Scientist: How does an antibody grip a surface that mixes acidic side chains with exposed hydrophobic ones? That is the problem at this site on benzoyl-CoA oxygenase component A from Thermosediminibacteraceae.

The target sequence, possibly a single domain, is MLVIDKTECIGCGTCFHLCPFDAIKEKHYGGKEIYEVIEESCMECLLCLKACPLRAVNWKEEDFERWDSVDKVC

The starting antibody Fv is VH: QVQLQQPGTDLVKPGASVKLSCKASGYTFTDHLMHWVKQRPGQGLEWIGNIRPKSGKINQNEKFKNKATLTVDKSSSTAYMHLSSLTSEDSAVYYCAIKDYGVLYWGQGTTLTVSS VL: DIVMTQSQKFMSTSVGDRVSVTCKASQNVREVLAWYQQKPGQSPKALIYSADLRNSGVPDRFTGSGSGTDFTLTISDVQSEDLTEYFCEQLFSLPMTFGGGTKLEIK

Predicted structure:
């Protein structure tokens, strides 16, 4: 599942405008506009992750068993 | 480790129905979309649809709307695809798959043969 | 539906060559394109996602490029195990759709 780090997000809206599944919504946090991934609508296409200028879009950490080579890259 | 266990083969008669299973292990079942994909011999992949196990929400290819029904059993971490009114056109390999961290994890596929 | 076209159904190549497999989308899919390899009797394996990002464990000789509608999978220094089938796939719009496949064969 993809999440937007609300402390890293500057509210630029790039992810919101690009999302082909309308899975990004504007939210209020700390007196500013930020964006949030709506899990129910997200298809994990990764466009928002690649496009975010602040790299605020990441995978949520899970109990997922490691694929041997993937986890070591990050 | 992540596993998606599917029966290797299933043989059915035309007009019958079948329920294909995909038992997941090695990850949190409710956190990932479960996709179903059809592959006929000599053909590419056809996306049937997906199901979000947490809510039961389905996104389905219109081509399969009256053919395939997707369900999950969260207690057994198992996804199911019910295929109805089987014809020879339904003979194919059916995969379940999940996508996470940029990596696709595929089941081994179930080879369905519809024999008249 | 977005149609994914791989105009080359078969390509002949030799071990050590450079070969490029092409994929064309009927609509702009931005960078939401993946490449798969499938050997006979096996399930597909993801090579490239997001048009140009190599999946973990995939050799450096596999390179993805392109955006929008025109995409290329390039295999440098072709190995004997690379002589198999390749598909593109888009997830920009539902339904997810796939190219018809390109089989690499020994020359």
């Amino acid at each position: 599942m993809l999440v937007i780090d609300k402390t890293e997000c500057i509210g630029c809206g790039t992810c919101f405008h690009l999302c082909p599944f309308d899975a990004i919504k504007e939210k209020h946090y700390g007196g500013k506009e930020i964006y949030e991934v709506i899990e129910e609508s997200c298809m994990e296409c990764l466009l928002c992750l690649k496009a975010c200028p602040l790299r605020a879009v990441n995978w949520k950490e899970e109990d997922f068993e490691r694929w041997d080579s993937v986890d070591k890259v990050c | 480790q992540v596993q998606l266990q599917q029966p290797g083969t299933d043989l059915v008669k035309p007009g019958a129905s079948v329920k294909l299973s995909c038992k997941a292990s090695g990850y949190t079942f409710t956190d990932h979309l479960m996709h179903w994909v059809k592959q006929r011999p000599g053909q590419g992949l056809e996306w049937i649809g997906n199901i979000r196990p947490k809510s039961g929400k389905i996104n389905q290819n219109e081509k399969f709307k009256n053919k395939a029904t997707l369900t999950v059993d969260k207690s057994s971490s198992t996804a199911y695809m019910h295929l109805s009114s089987l014809t020879s056109e339904d003979s194919a390999v059916y995969y379940c798959a999940i996508k996470d961290y940029g990596v696709l994890y595929w089941g081994q596929g179930t080879t369905l043969t519809v024999s008249s | 539906d977005i149609v994914m076209t791989q105009s080359q159904k078969f390509m002949s190549t030799s071990v050590g060559d450079r070969v490029s497999v092409t994929c064309k989308a009927s609509q702009n899919v931005r960078e939401v394109l993946a490449w798969y390899q499938q050997k006979p009797g096996q399930s597909p394996k993801a090579l490239i996602y997001s048009a140009d990002l190599r999946n973990s464990g995939v050799p450096d000789r596999f390179t993805g490029s392109g955006s929008g509608t025109d995409f290329t999978l390039t295999i440098s220094d072709v190995q004997s195990e690379d002589l198999t089938e390749y598909f593109c796939e888009q997830l920009f719009s539902l339904p997810m759709t796939f190219g018809g496949g390109t089989k690499l064969e020994i020359k």

Colleague: Every structure and binding outcome here comes from computation, not measurement. Numbering runs sequentially along each chain. Antibody residues are marked heavy or light, and the others belong to the target.

Scientist: Heavy N50 grazes target M43, and light R30 rests on L18 and L47. True or false: with heavy N50V + light R30L, the antibody is predicted to bind less well than the starting design.

Colleague: False; it is predicted to bind about as well. Heavy V50 still grazes M43, and light L30 keeps only L47. Small gains elsewhere may compensate. The start remains the running best.

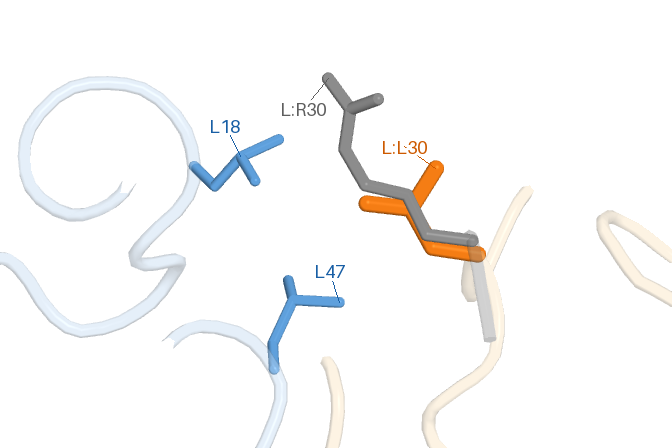
Light R30L near target L18 and L47, with the old side chain gray, the new one orange and target residues blue. In every panel, a dashed line is a polar contact in that particular model; the discussion ignores those that don't recur across predictions.

Scientist: Heavy D100 lies against target F64, and light F92 against P20 and L47. Good or bad for predicted binding: heavy D100E + light F92I?

Colleague: Neither, so the pair is set aside. Heavy E100 only brushes W59, and light I92 keeps just P20. Light E31 picks up L47 and K50, perhaps offsetting the losses.

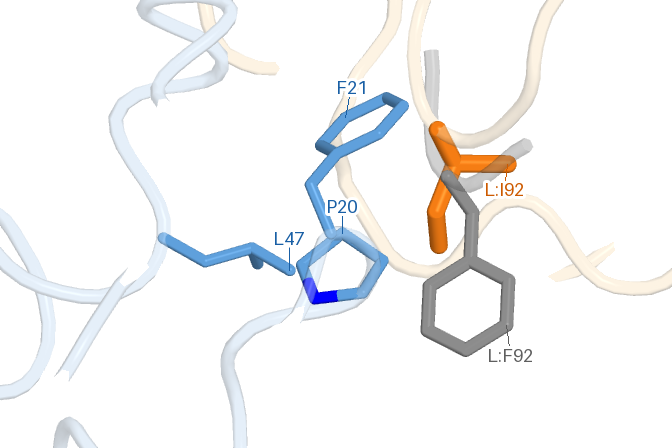
Light F92I with target P20, F21 and L47.

Scientist: Light L91 sits on target C45, beside light F92 on P20 and L47. How does light L91I + F92W change predicted affinity?

Colleague: It probably lowers it. No reliable pose emerges. Earlier branching or a larger ring could crowd this part of CDR-L3, but their effects cannot be separated.

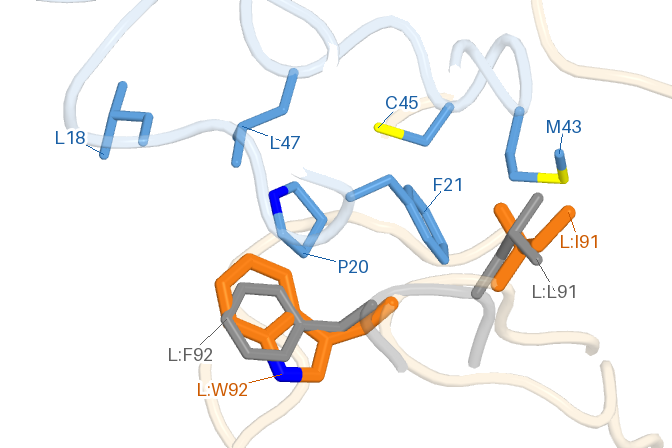
Light L91I + F92W with target P20, F21, C45 and L47.

Scientist: Take heavy D100E alone, changing that contact with target F64. True or false: predicted binding falls below the running best.

Colleague: False; it is about level, though the pose is uncertain. A longer acid seems to offer nothing, and the aspartate stays.

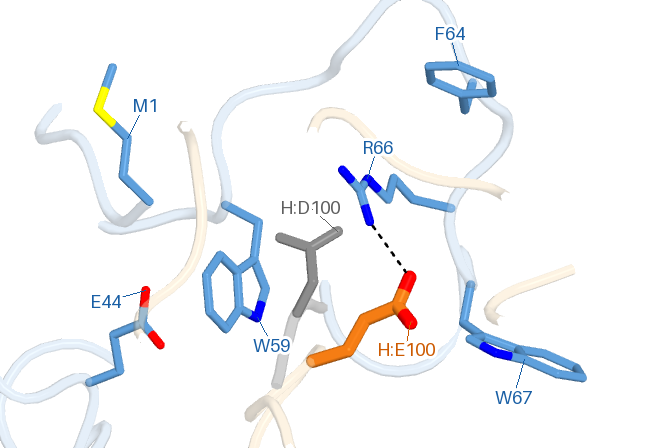
Heavy D100E with target E44, W59 and F64.

Scientist: Heavy D100 contacts target F64, while light Y49 meets L46, light S56 skims S69 and light L94 meets F21. Good or bad: heavy D100N + light Y49L + light S56E + light L94R?

Colleague: Bad, the prediction says, with no dependable pose. Putting a charge against F21 might be costly, but any of the four mutations could contribute.

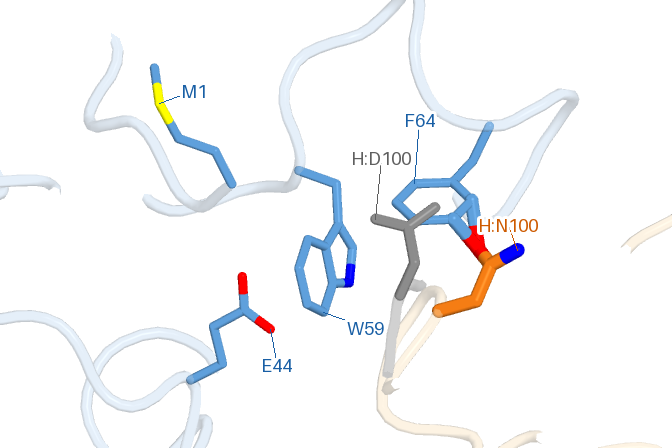
Heavy D100N with target E44, W59 and F64.

Scientist: Heavy N59 leans on target M43, and light L91 on C45. What does heavy N59Q + light L91I do to affinity?

Colleague: It is predicted to lower it, and the pose is unresolved. Both mutants containing light L91I fare worse, which casts suspicion on it without isolating it.

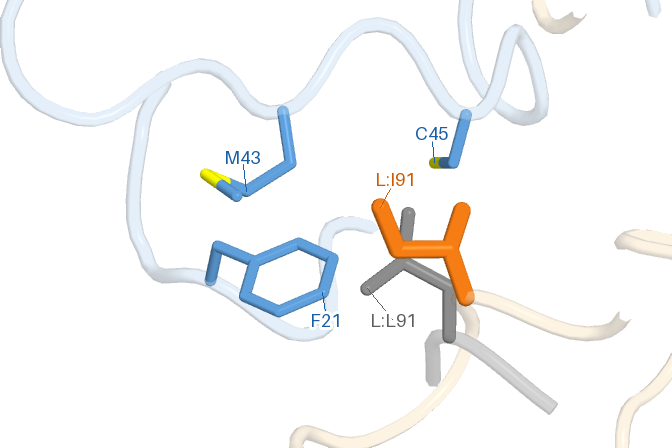
Light L91I with target F21, M43 and C45.

Scientist: Heavy G102, in CDR-H3, just reaches target L46 and W59. True or false: heavy G102L weakens predicted binding.

Colleague: True. There is no trustworthy pose to inspect, but the loop may need glycine's flexibility or lack room for leucine.

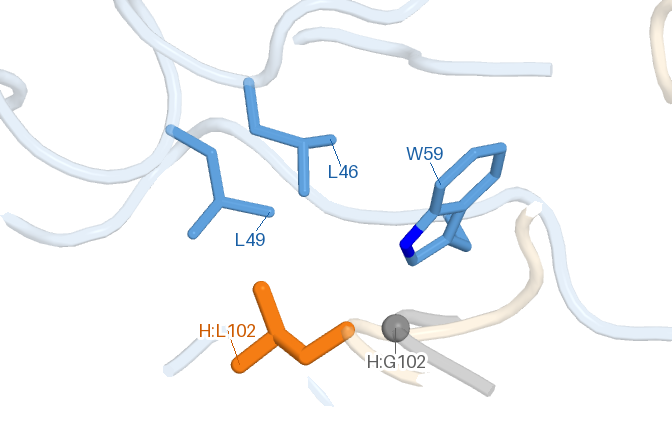
Heavy G102L with target L46, L49 and W59.

Scientist: Heavy G26 brushes target F64 and E65, and heavy N50 brushes M43. Good or bad: heavy G26Q + N50R?

Colleague: Bad for predicted binding, with no settled pose. Heavy position 50 tolerates valine in the first mutant, so arginine may be too large, though losing the glycine could matter instead.

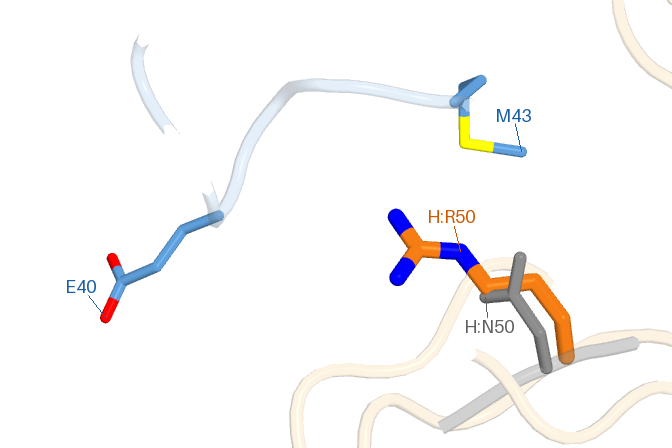
Heavy N50R with target E40 and M43.

Scientist: Heavy Y101 rests on target W59, and light Y49 on L46. How does heavy Y101L + light Y49G change affinity?

Colleague: The model leaves it about unchanged. Without a credible pose, I cannot explain why losing two rings costs so little. The starting design still stands.

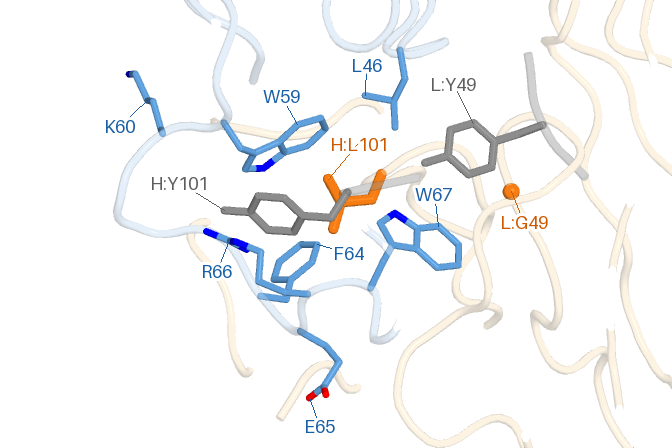
Heavy Y101L + light Y49G with target L46, W59 and F64.

Scientist: Return to light L91, against target C45. True or false: with light L91N, the antibody is expected to bind less well than the running best.

Colleague: False; it is expected to bind better and becomes the running best. Light N91 forms a hydrogen bond to the backbone of M43. An amide can satisfy a backbone polar group where leucine and isoleucine cannot, which probably explains the gain.

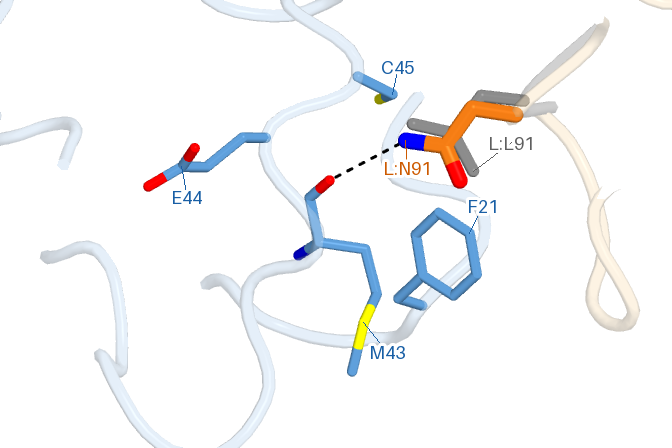
Light L91N with target M43, E44 and C45.

Scientist: Heavy D31 now sits near the like charges of target E39 and E62, and light V29 has no lasting contact. Good or bad: heavy D31H + light V29I?

Colleague: Neither, as predicted, so it is not kept. Heavy H31 removes the repulsion but only skims M1, E44 and D63, and light I29 stays out of contact. Relieving that repulsion apparently is not enough here.

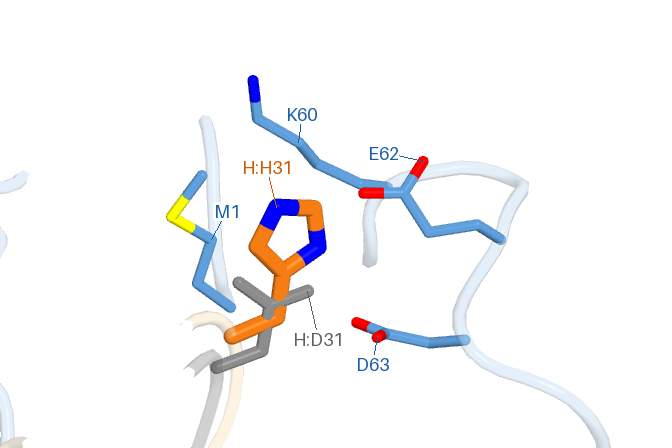
Heavy D31H with target M1, E62 and D63.

Scientist: Light R30 lies on target L18 and L47, and light S93 grazes F21. How does light R30I + S93Y change predicted affinity?

Colleague: It probably lowers it sharply, and no convincing pose remains. Leucine at light 30 is tolerated in an earlier mutant, so isoleucine's shape or the bulky tyrosine seems likelier than the lost charge.

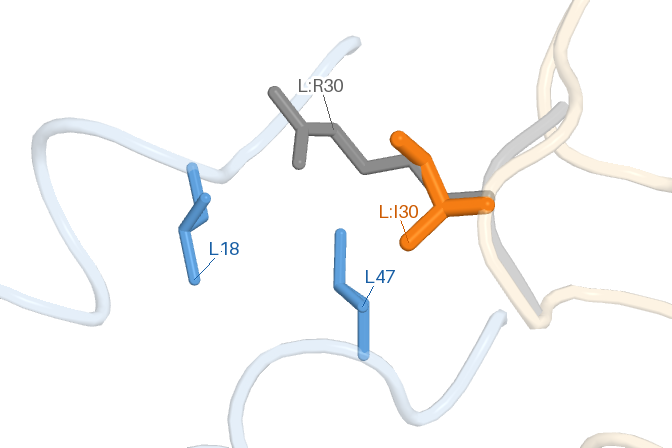
Light R30I with target L18 and L47.

Scientist: Heavy K99 makes slight contact with target E44. True or false: heavy K99R leaves predicted binding below the running best.

Colleague: False; it is about equal, and lysine stays. Heavy R99 settles against E44, but light S50 loses its hydrogen bond and light D52 its salt bridge to target K50. The changes may cancel.

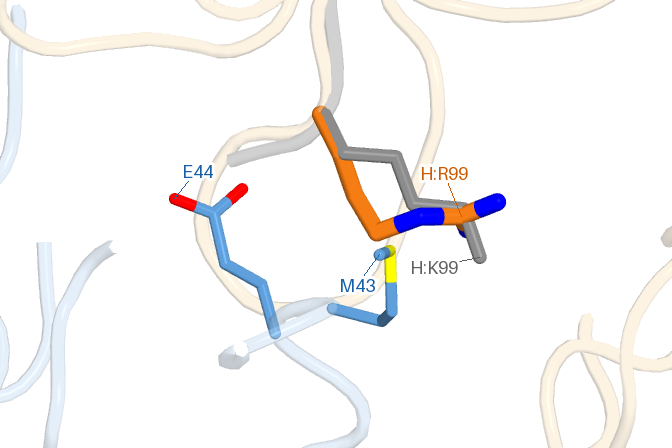
Heavy K99R with target M43 and E44, the old binder laid onto the new pose.

Scientist: Heavy D100 contacts target F64, and light S50 touches target K50 with a backbone hydrogen bond. Good or bad: heavy D100R + light S50P?

Colleague: Good, by prediction, and this is the new running best. The pose moves: heavy R100 keeps F64, light P50 meets L47 and W67, and heavy L33 gains a backbone hydrogen bond to E44. A positive charge plausibly suits this acidic region, and proline adds nonpolar contact, but neither earns sole credit.

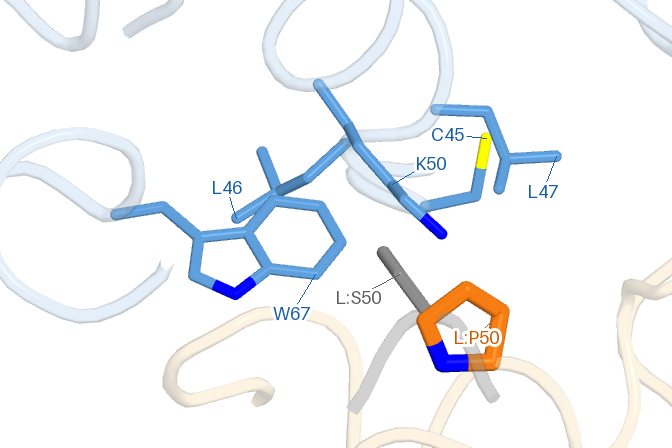
Light S50P with target L47, K50 and W67.

Scientist: Heavy T28 skims target E61, while heavy L33 touches M43 and E44 and makes that backbone bond. How does heavy T28I + L33Y change affinity?

Colleague: It is predicted to raise it, and both carry forward. In another shift of pose, heavy Y33 lies on E40 and M43 and hydrogen-bonds to the E40 backbone, while heavy R52 forms a salt bridge with E39. Heavy I28 has no steady contact, so tyrosine's ring and hydroxyl are the likelier cause, though not isolated.

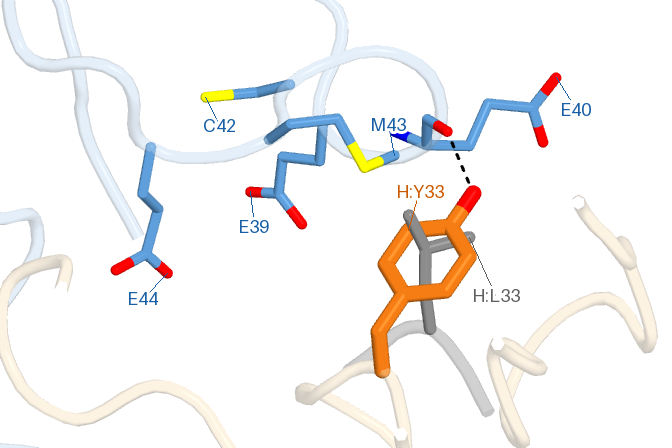
Heavy L33Y with target E40, M43 and E44.

Scientist: Heavy I28 is out of contact, and heavy D31 grazes target M1. Heavy K99 now bonds to the M43 backbone and touches E44, and light P50 touches K50. True or false: heavy I28Q + heavy D31N + heavy K99R + light P50F weakens predicted binding.

Colleague: False; it is predicted to bind better and takes over as the running best. Heavy Q28 bonds backbone to backbone with D63, and heavy N31 also hydrogen-bonds to D63, an acid that aspartate would tend to repel. Heavy R99 keeps E44, light F50 covers L46, L47 and K50, and heavy R100 gains a salt bridge to E61. Both the polar and the hydrophobic matches may help.

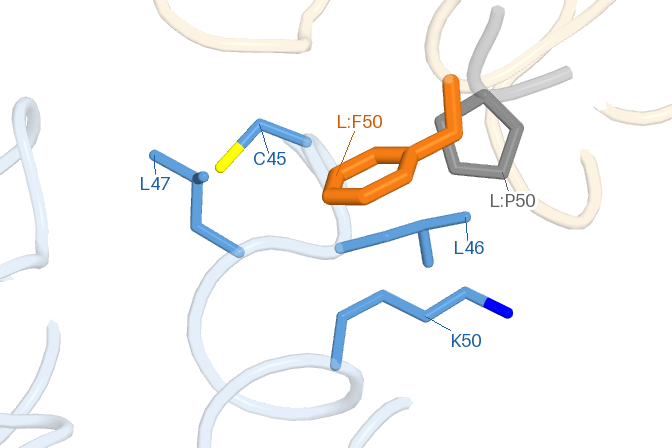
Light P50F with target L46, L47 and K50.

Scientist: Heavy N31 and H32 both bond to target D63, with heavy H32 also on M1 and F64. Heavy Y101 meets L46 and W59, and light F50 spans L46, L47 and K50. Good or bad: heavy N31R + heavy H32Y + heavy Y101F + light F50S?

Colleague: Bad in the model, so it is dropped. Heavy R31 pairs with E62 but approaches positive K60, heavy Y32 bonds to M1 and D63, and heavy F101 meets W59 and D63. Light S50 keeps only K50. As the pose slides, heavy V2 and Y27 leave F64 and heavy Q28 loses its backbone bond. The lost hydrophobic cover may outweigh the new polar contacts.

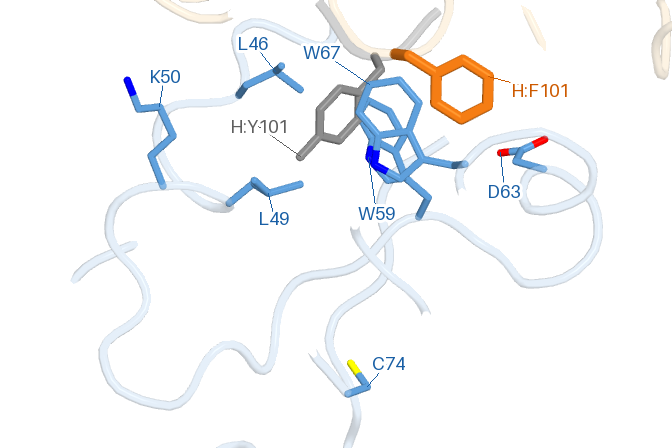
Heavy Y101F with target L46, W59 and D63.

Scientist: Heavy G56 has no stable contact, and light L53 grazes target K50. How does heavy G56D + light L53M change predicted affinity?

Colleague: It probably leaves it unchanged, and neither is kept. Heavy D56 stays clear and light M53 still just grazes K50, so both seem peripheral.

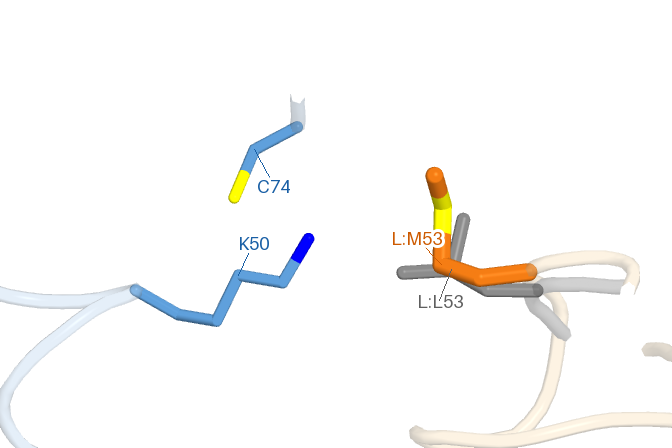
Light L53M with target K50 and C74.

Scientist: Which design comes out best overall?

Colleague: The one with heavy T28Q + D31N + L33Y + K99R + D100R and light S50F + L91N. It is predicted to bind far better than the start, with moderate confidence in its interface.

Its sequence is VH: QVQLQQPGTDLVKPGASVKLSCKASGYQFTNHYMHWVKQRPGQGLEWIGNIRPKSGKINQNEKFKNKATLTVDKSSSTAYMHLSSLTSEDSAVYYCAIRRYGVLYWGQGTTLTVSS VL: DIVMTQSQKFMSTSVGDRVSVTCKASQNVREVLAWYQQKPGQSPKALIYFADLRNSGVPDRFTGSGSGTDFTLTISDVQSEDLTEYFCEQNFSLPMTFGGGTKLEIK

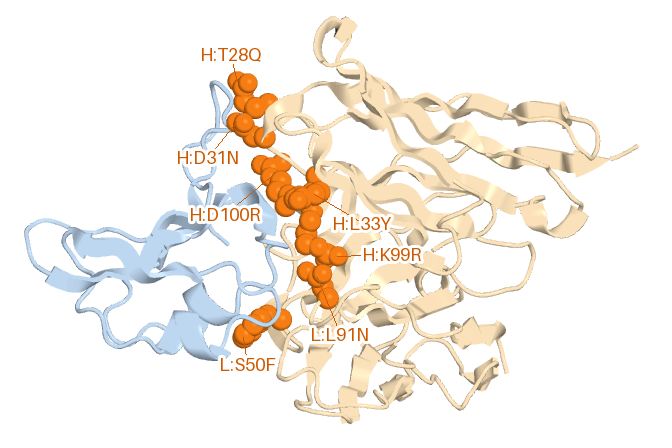
The final complex, with the target pale blue, the binder pale orange and side chains that differ from the start as orange spheres.

Scientist: So what does this target want from a binder?

Colleague: The predictions favor neutral hydrogen-bonding groups at light 91 for the M43 backbone and at heavy 31 and 32 for D63, which the backbone of heavy 28 also holds. They favor tyrosine at heavy 33 against E40 and M43, and arginines at heavy 52, 99 and 100 facing E39, E44 and E61. Hydrophobic cover comes from light Y49, light F50 and heavy Y101 around L46, L47 and W59, light F92 and L94 on P20 and F21, and heavy V2, Y27 and I98 on F64.

Only light N91 improves the prediction in isolation; the other gains come in combinations. The predictions argue against leucine at heavy 102 and, less certainly, against isoleucine at light 91, light R30I + S93Y, and trading hydrophobic cover for extra charge.